Our target was a phytocyanin domain-containing protein from Aspergillaceae: MRIAKCLLVPLAGLVAASNTTEVDVGEDGLTYSPDTLHLSAGDKVEFHFYPGNHSVVQAAFDSPCHPKNDTSIFSGFIATTSNENESSTVFTVTINDTDPIWFYCGQTGHCQAGMVGVINPP

We started from this 65-residue minibinder: MIQLFRAQKPSLKFDKKEDVIKYLKENLGKSYILWQYDENGKYLHPPLSGQVSDESIEEIEKILQ

A model of the two together, with the target as the first chain:
């Protein structure tokens, strides 16, 4: 191992220890908890779904409540009944850079009622 | 152009209304967000969303141009 490789210590192992943050979707009404996150490249966000019909959709920067044109960030619509407390479905997003990610719930009326969030606000 | 967003998959783009309707009929129960735009990039309606059903397909077909 050359000195440069020792200084780089297998980054694959270090990246595997990335941070994971949980976001509760719809636990206390039409909201994400937390609705604002500050994360680094390699971190993960786990969205946990509570009673109601909810989703996570990446929004277009200049068009609130509209999907970003080329996004793959769409959880689907996760219907959770009140007797389940929390859905067994978890939607996970891996953060690739520190650019802002605006997101919202695509269920009719939810985004307009303020069910929105942001990762790494500018 | 008609863009169809799918749960945890890349979106699909269709040139013809008939093709997206055929796709939806083959994917009952799936979550969708669907949006149509013209050659200038202007969106022609608010995004349509929900679970694919015979009812939602009928509504989508009436809205698409």
């Amino acid at each position: 191992m050359r000195i440069a490789k020792c200084l780089l210590v297998p980054l694959a192992g270090l990246v595997a220890a990335s941070n994971t943050t949980e976001v509760d979707v719809g636990e206390d009404g039409l909201t994400y908890s937390p609705d604002t996150l500050h994360l680094s490249a390699g971190d993960k966000v786990e969205f946990h779904f509570y009673p109601g019909n909810h989703s996570v959709v990446q929004a277009a920067f200049d068009s609130p409540c509209h999907p970003k044109n080329d996004t793959s960030i769409f959880s689907g619509f996760i219907a959770t009944t009140s007797n389940e407390n929390e859905s067994s479905t978890v939607f996970t997003v891996t953060i690739n850079d520190t650019d802002p990610i605006w997101f919202y719930c695509g269920q009719t009326g939810h985004c307009q009622a303020g069910m929105v969030g942001v990762i790494n606000p500018p | 152009m008609i863009q169809l967003f799918r749960a945890q998959k890349p979106s699909l783009k269709f040139d013809k209304k008939e093709d997206v309707i055929k796709y939806l009929k083959e994917n009952l129960g799936k979550s969708y967000i669907l949006w149509q735009y013209d050659e200038n990039g202007k969106y022609l309606h608010p995004p349509l969303s929900g679970q694919v059903s015979d009812e939602s397909i009928e509504e989508i077909e009436k809205i698409l141009q």

The site was built mostly from target loops. Binder I33 sat among target V57, P67, F74 and F77, while binder W35 and P47 leaned on target H66 and P67. Binder S31 and Q51 hydrogen-bonded to the backbone of target F77. All the structures and binding effects that follow were computed, and none was measured.

Each trial mutated the best binder so far, which we'll call the template.

## Trial 1: G50Y

We began with G50Y, in the binder's fourth strand, where glycine only grazed target F77. Our model estimated that it greatly diminished binding. Tyrosine made no better contact, and binder I33 lost target P67. Perhaps this position had little room for a side chain.

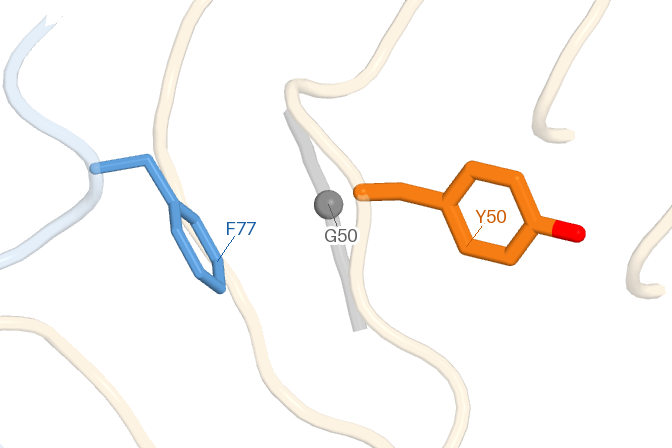
G50Y beside target F77, with the old residue in gray, the new in orange and the target in blue. Throughout, dashed lines are the polar contacts of just the one model drawn; the text follows the consensus of the predictions, so the two can differ.

## Trial 2: Q3R+Y32K

Next came Q3R+Y32K. Q3, in the first strand, hydrogen-bonded to target N69, and Y32, in the third, brushed target F74 and F77. The variant was predicted to bind far worse. It could not be placed reliably on the target, leaving no contacts to interpret.

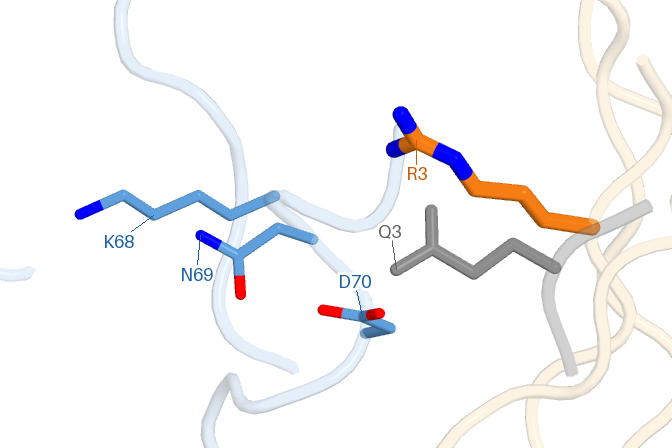
Q3R with target K68, N69 and D70.

## Trial 3: Y32N+Y43H

Y32N+Y43H changed Y32 again, along with a loop tyrosine that had no lasting target contact. This form was expected to grip far less tightly. Again, no dependable pose emerged. Since Y32 hardly met the target, it may have supported the binder's own fold, though neither trial isolated it.

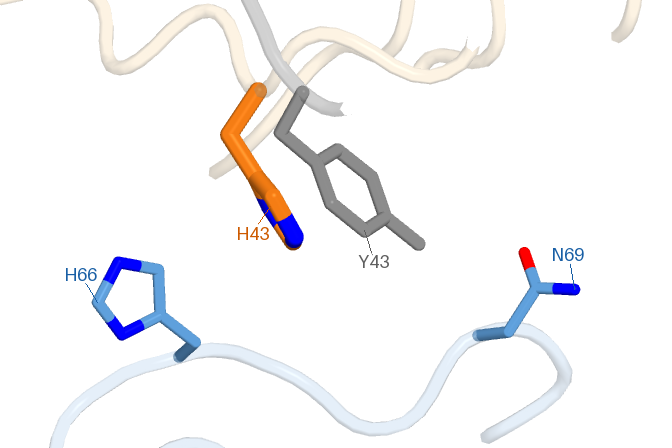
Y43H near target H66 and N69, with the variant laid onto the earlier pose.

## Trial 4: S49G

S49G removed a fourth-strand side chain that rested on target F77 and hydrogen-bonded to the backbone of target G106. The computed consequence was better binding, and this became the template.

The binder shifted, and G49 made a backbone-to-backbone hydrogen bond with target T108 and another bond to target Q107. Binder F5 and A7 gained target F74, and S11 reached target D70, while Q3 gave up its bonds to target N69. Removing the side chain probably let the strand approach the target loop more closely.

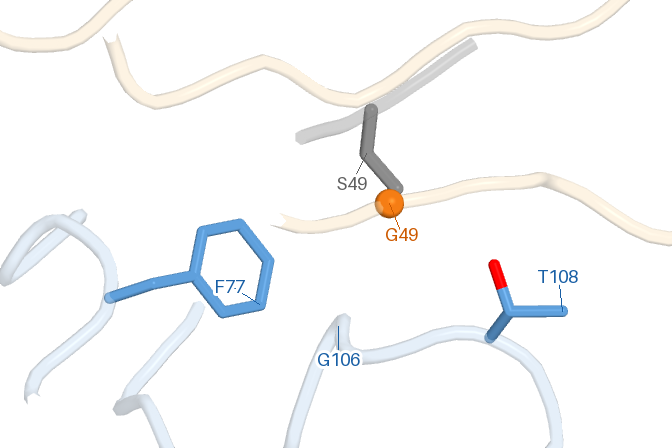
S49G with target F77, G106 and T108.

## Trial 5: P10Y+Q51M

In P10Y+Q51M, the loop proline had skimmed target D70, while the fourth-strand glutamine had hydrogen-bonded to target N53 and the F77 backbone. This binder was a weaker predicted hit than the template. Methionine still lay against target F77 but made neither bond, and tyrosine added nothing. Either the lost bonds or the loss of proline's stiffness could have been responsible.

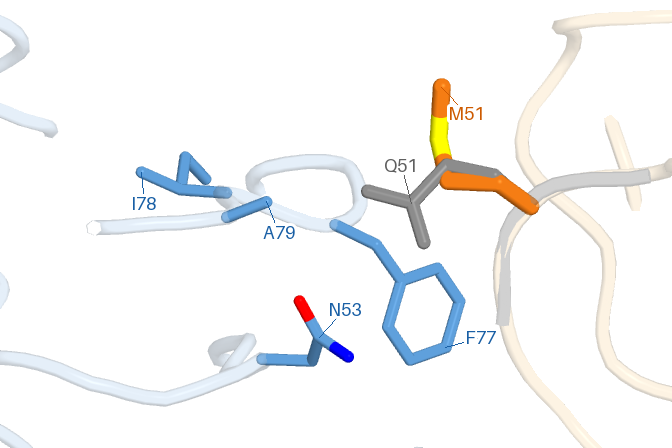
Q51M with target N53, F77, I78 and A79.

## Trial 6: W35Y+Y43P

W35Y+Y43P altered two residues that lay against target H66. Third-strand W35 also touched target P67, and Y43 by now hydrogen-bonded to target S63. Once both mutations were made, the modelled interaction was strengthened, and both were carried forward.

Y35 hydrogen-bonded to the backbone of target C65. P43 made no stable contact, but binder Y37 now packed against and bonded to target H66. The new tyrosine bonds plausibly helped, though we could not divide the credit between the mutations.

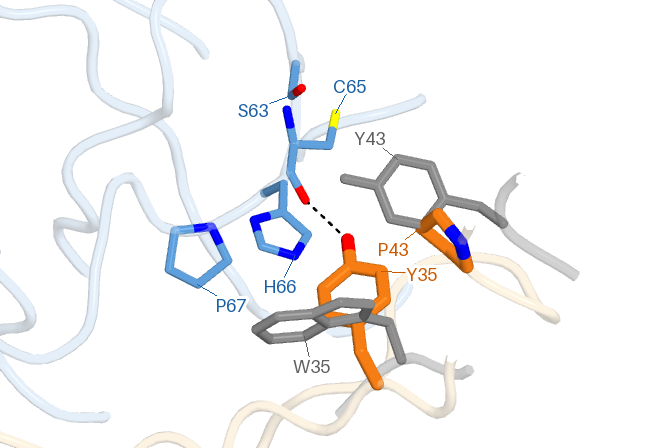
W35Y+Y43P with target S63, C65, H66 and P67.

## Trial 7: F5H+Q8N

Before F5H+Q8N, first-strand F5 packed against target P67 and F74, and loop residue Q8 paired its backbone with that of target F74. Our model estimated a large drop in binding. Histidine kept both packing partners, but N8 disengaged, and binder Y35 and Y37 lost their hydrogen bonds. A more polar ring may have suited this nonpolar patch poorly, or asparagine may have reshaped the loop.

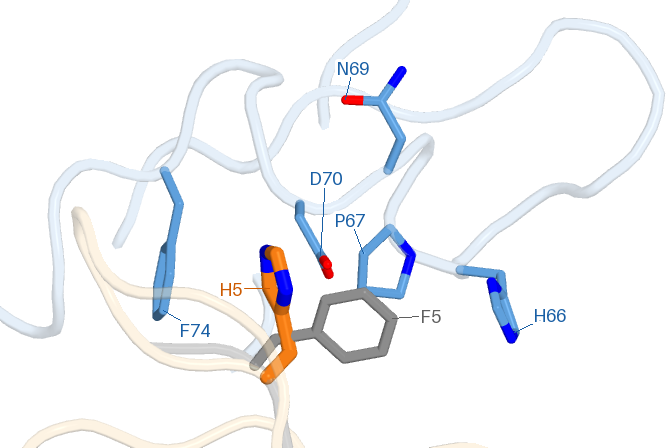
F5H with target H66, P67, N69, D70 and F74.

## Trial 8: R6E+A7E

R6E+A7E put two acids into a binder loop. Both original residues lightly touched target F74, and A7 also grazed target S75 and G76. The variant was predicted to bind worse. E7 packed against target F74 and G76, but binder I33 lost target P67, among other rearrangements. Holding a charge against an aromatic surface, away from water, may have been costly.

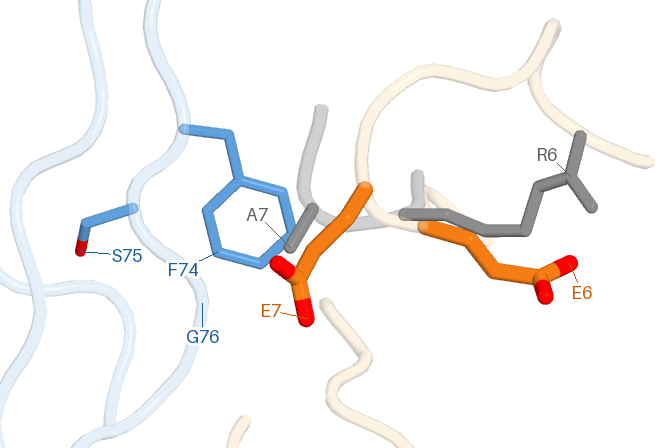
R6E+A7E with target F74, S75 and G76.

## Trial 9: S11V+G49L

S11V+G49L replaced a loop serine bonded to target D70 and the glycine bonded to target T108. This form was computed to grip much less tightly. V11 lost its partner, and the pose moved: L49 settled against target P67, F74 and F77, while binder I33 lost target V57. Leucine probably crowded a spot that favored close backbone approach, although valine may have shared the blame.

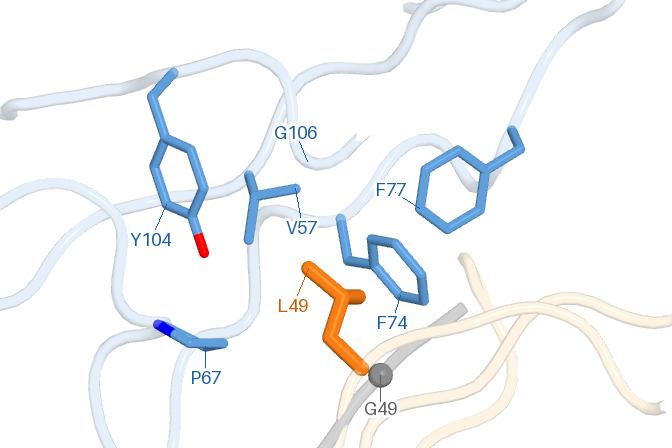
G49L among target V57, P67, F74, F77, Y104 and G106, with the old binder laid onto the new pose.

## Trial 10: Y35V+Q51F

Y35V+Q51F exchanged the tyrosine bonded to target C65 and the glutamine bonded to target N53 and F77. Predicted binding held about level, and the template stayed. V35 only skimmed target H66 and P67, while F51 packed against target F77. So those hydrogen bonds were apparently replaceable, perhaps through aromatic packing or new contacts elsewhere, such as binder Q8 against target F91.

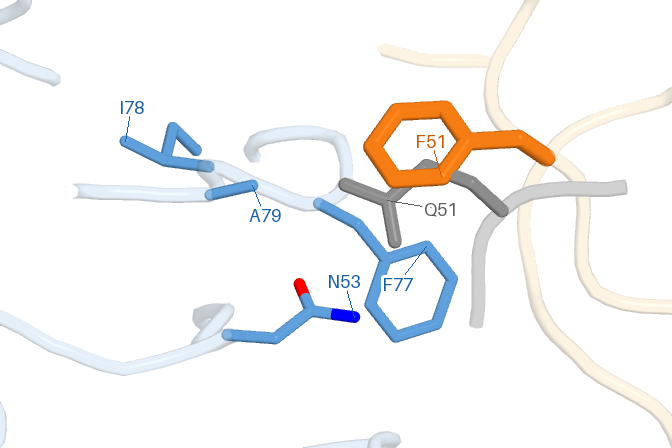
Q51F with target N53, F77, I78 and A79.

## Trial 11: Y35L+G50Y

Y35L+G50Y changed that same tyrosine and a glycine lying just within reach of target N53, F77 and Q107. In the model, this was a far weaker hit than the template. L35 kept target H66 without the bond to C65, and Y50 scarcely met target F77. G50Y was the likelier culprit, having already done harm alone.

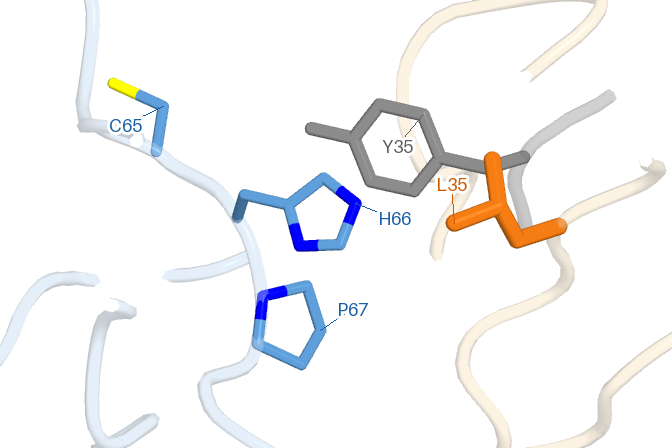
Y35L with target C65, H66 and P67.

## Trial 12: G50L

G50L changed that lightly touching glycine by itself. With leucine in place, the predicted interaction was severely undermined. L50 merely brushed target F77, while binder Y37 and P47 lost their packing on target H66 and Q112, respectively. Both aromatic and aliphatic bulk had now fared badly, suggesting a need for glycine's small size or backbone freedom.

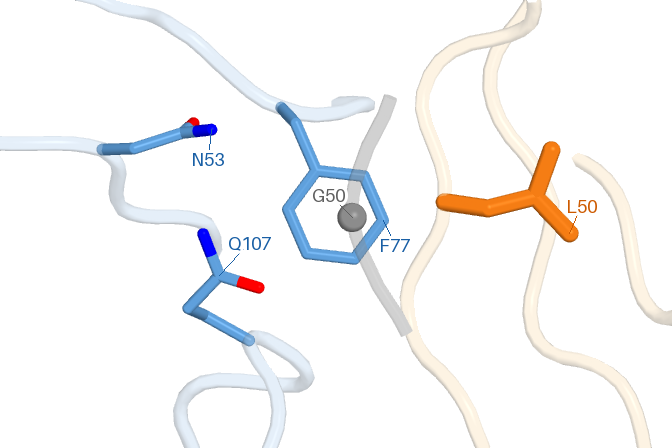
G50L with target N53, F77 and Q107.

## Trial 13: A7L+P46D

A7L+P46D involved two loop residues with only glancing contacts, A7 with target F74, S75 and G76, and P46 with target Q112. Our model estimated that the pair boosted binding, making it the new template.

L7 packed against target F74 and G76, whereas D46 stayed marginal. Glutamate had reached the same patch in trial 8, so leucine's nonpolar character plausibly mattered, though neither was tried alone.

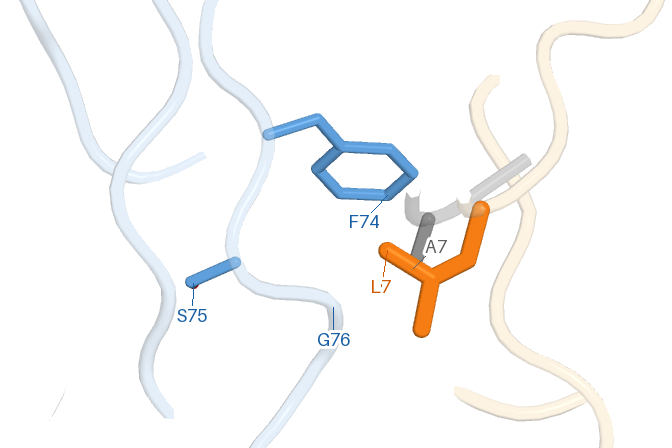
A7L with target F74, S75 and G76.

## Trial 14: K9R

K9R replaced a loop lysine that hardly touched target D70. The variant was predicted to bind about as well, and was not kept. Arginine was just as peripheral and carried the same charge, which probably explained the similar result.

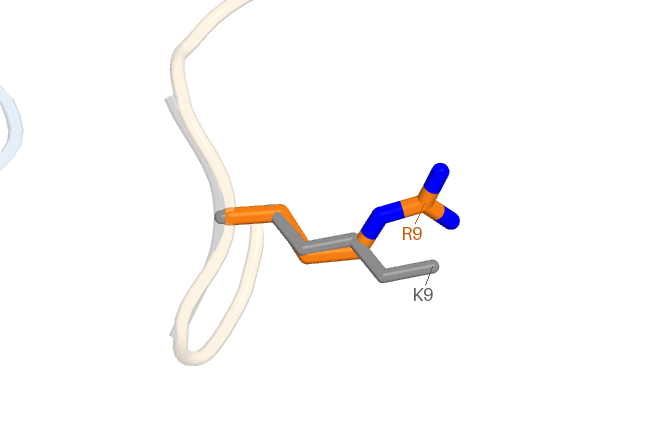
K9R, with no target residue close enough to draw.

## Trial 15: S11K+S31Y

S11K+S31Y enlarged two serines. S11 bonded to target D70, and third-strand S31 sat against target G76 and F77. This form was expected to hold the target far more loosely. Y31 preserved the serine's contacts, but K11 let go of target D70, and binder Q51 lost both hydrogen bonds. Despite its complementary charge, lysine may have been too long, or tyrosine may have disturbed Q51.

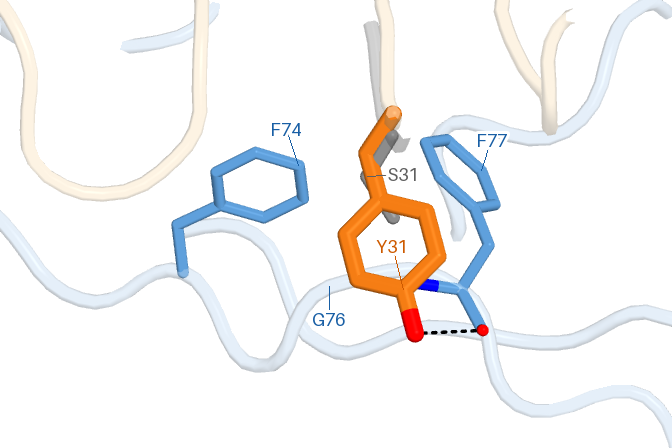
S31Y with target F74, G76 and F77.

## Trial 16: P10E+L48T

Before P10E+L48T, the proline grazed target D70, and the fourth-strand leucine grazed target G106 and T108. Computed binding worsened sharply. T48 packed against target T108, and E10 had no steady partner. These contacts did not explain the drop, though both trials that removed P10 lost ground, hinting at a role in loop shape.

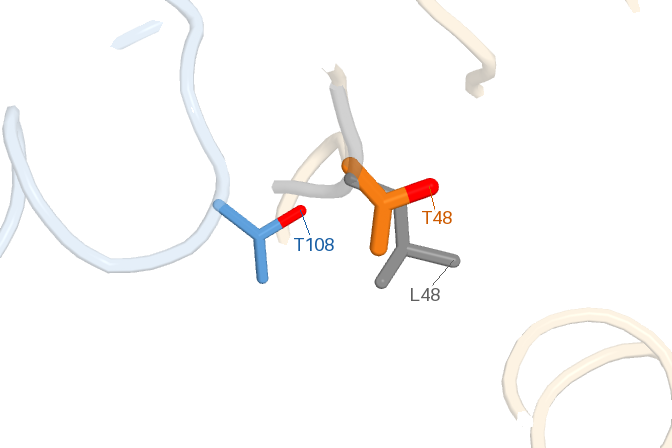
L48T with target T108.

## The resulting design

The best design came from trial 13. It carried A7L+W35Y+Y43P+P46D+S49G and was predicted to bind far better than the start, with a confidently modelled interface.

Its sequence was: MIQLFRLQKPSLKFDKKEDVIKYLKENLGKSYILYQYDENGKPLHDPLGGQVSDESIEEIEKILQ

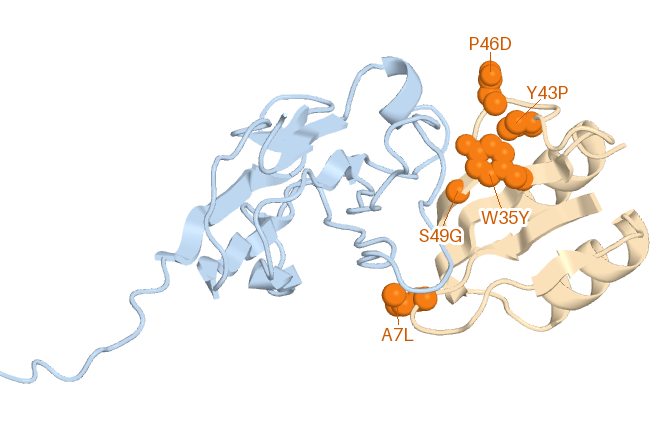
The final complex, with the target in pale blue, the binder in pale orange and the mutated side chains as orange spheres.

So what did this target want? The predictions favored a nonpolar core, with binder I33 against target V57, P67, F74 and F77, flanked by F5 on target H66 and P67 and L7 on target F74 and G76. They favored glycine at binder position 49, whose backbone bonded to target T108, and at position 50, where bulk was consistently penalized.

Around that core, they favored binder tyrosines 35 and 37 by target C65 and H66, small hydrogen-bonding serines at 11 and 31 by target D70 and F77, and Q51 by target N53 and F77, although Y35V+Q51F was tolerated. The clearest thing to avoid was a large side chain at position 50. On the weaker evidence of paired mutations, the predictions also discouraged bulk at 49, acids at 6 and 7, and replacing binder P10, S11 or Y32.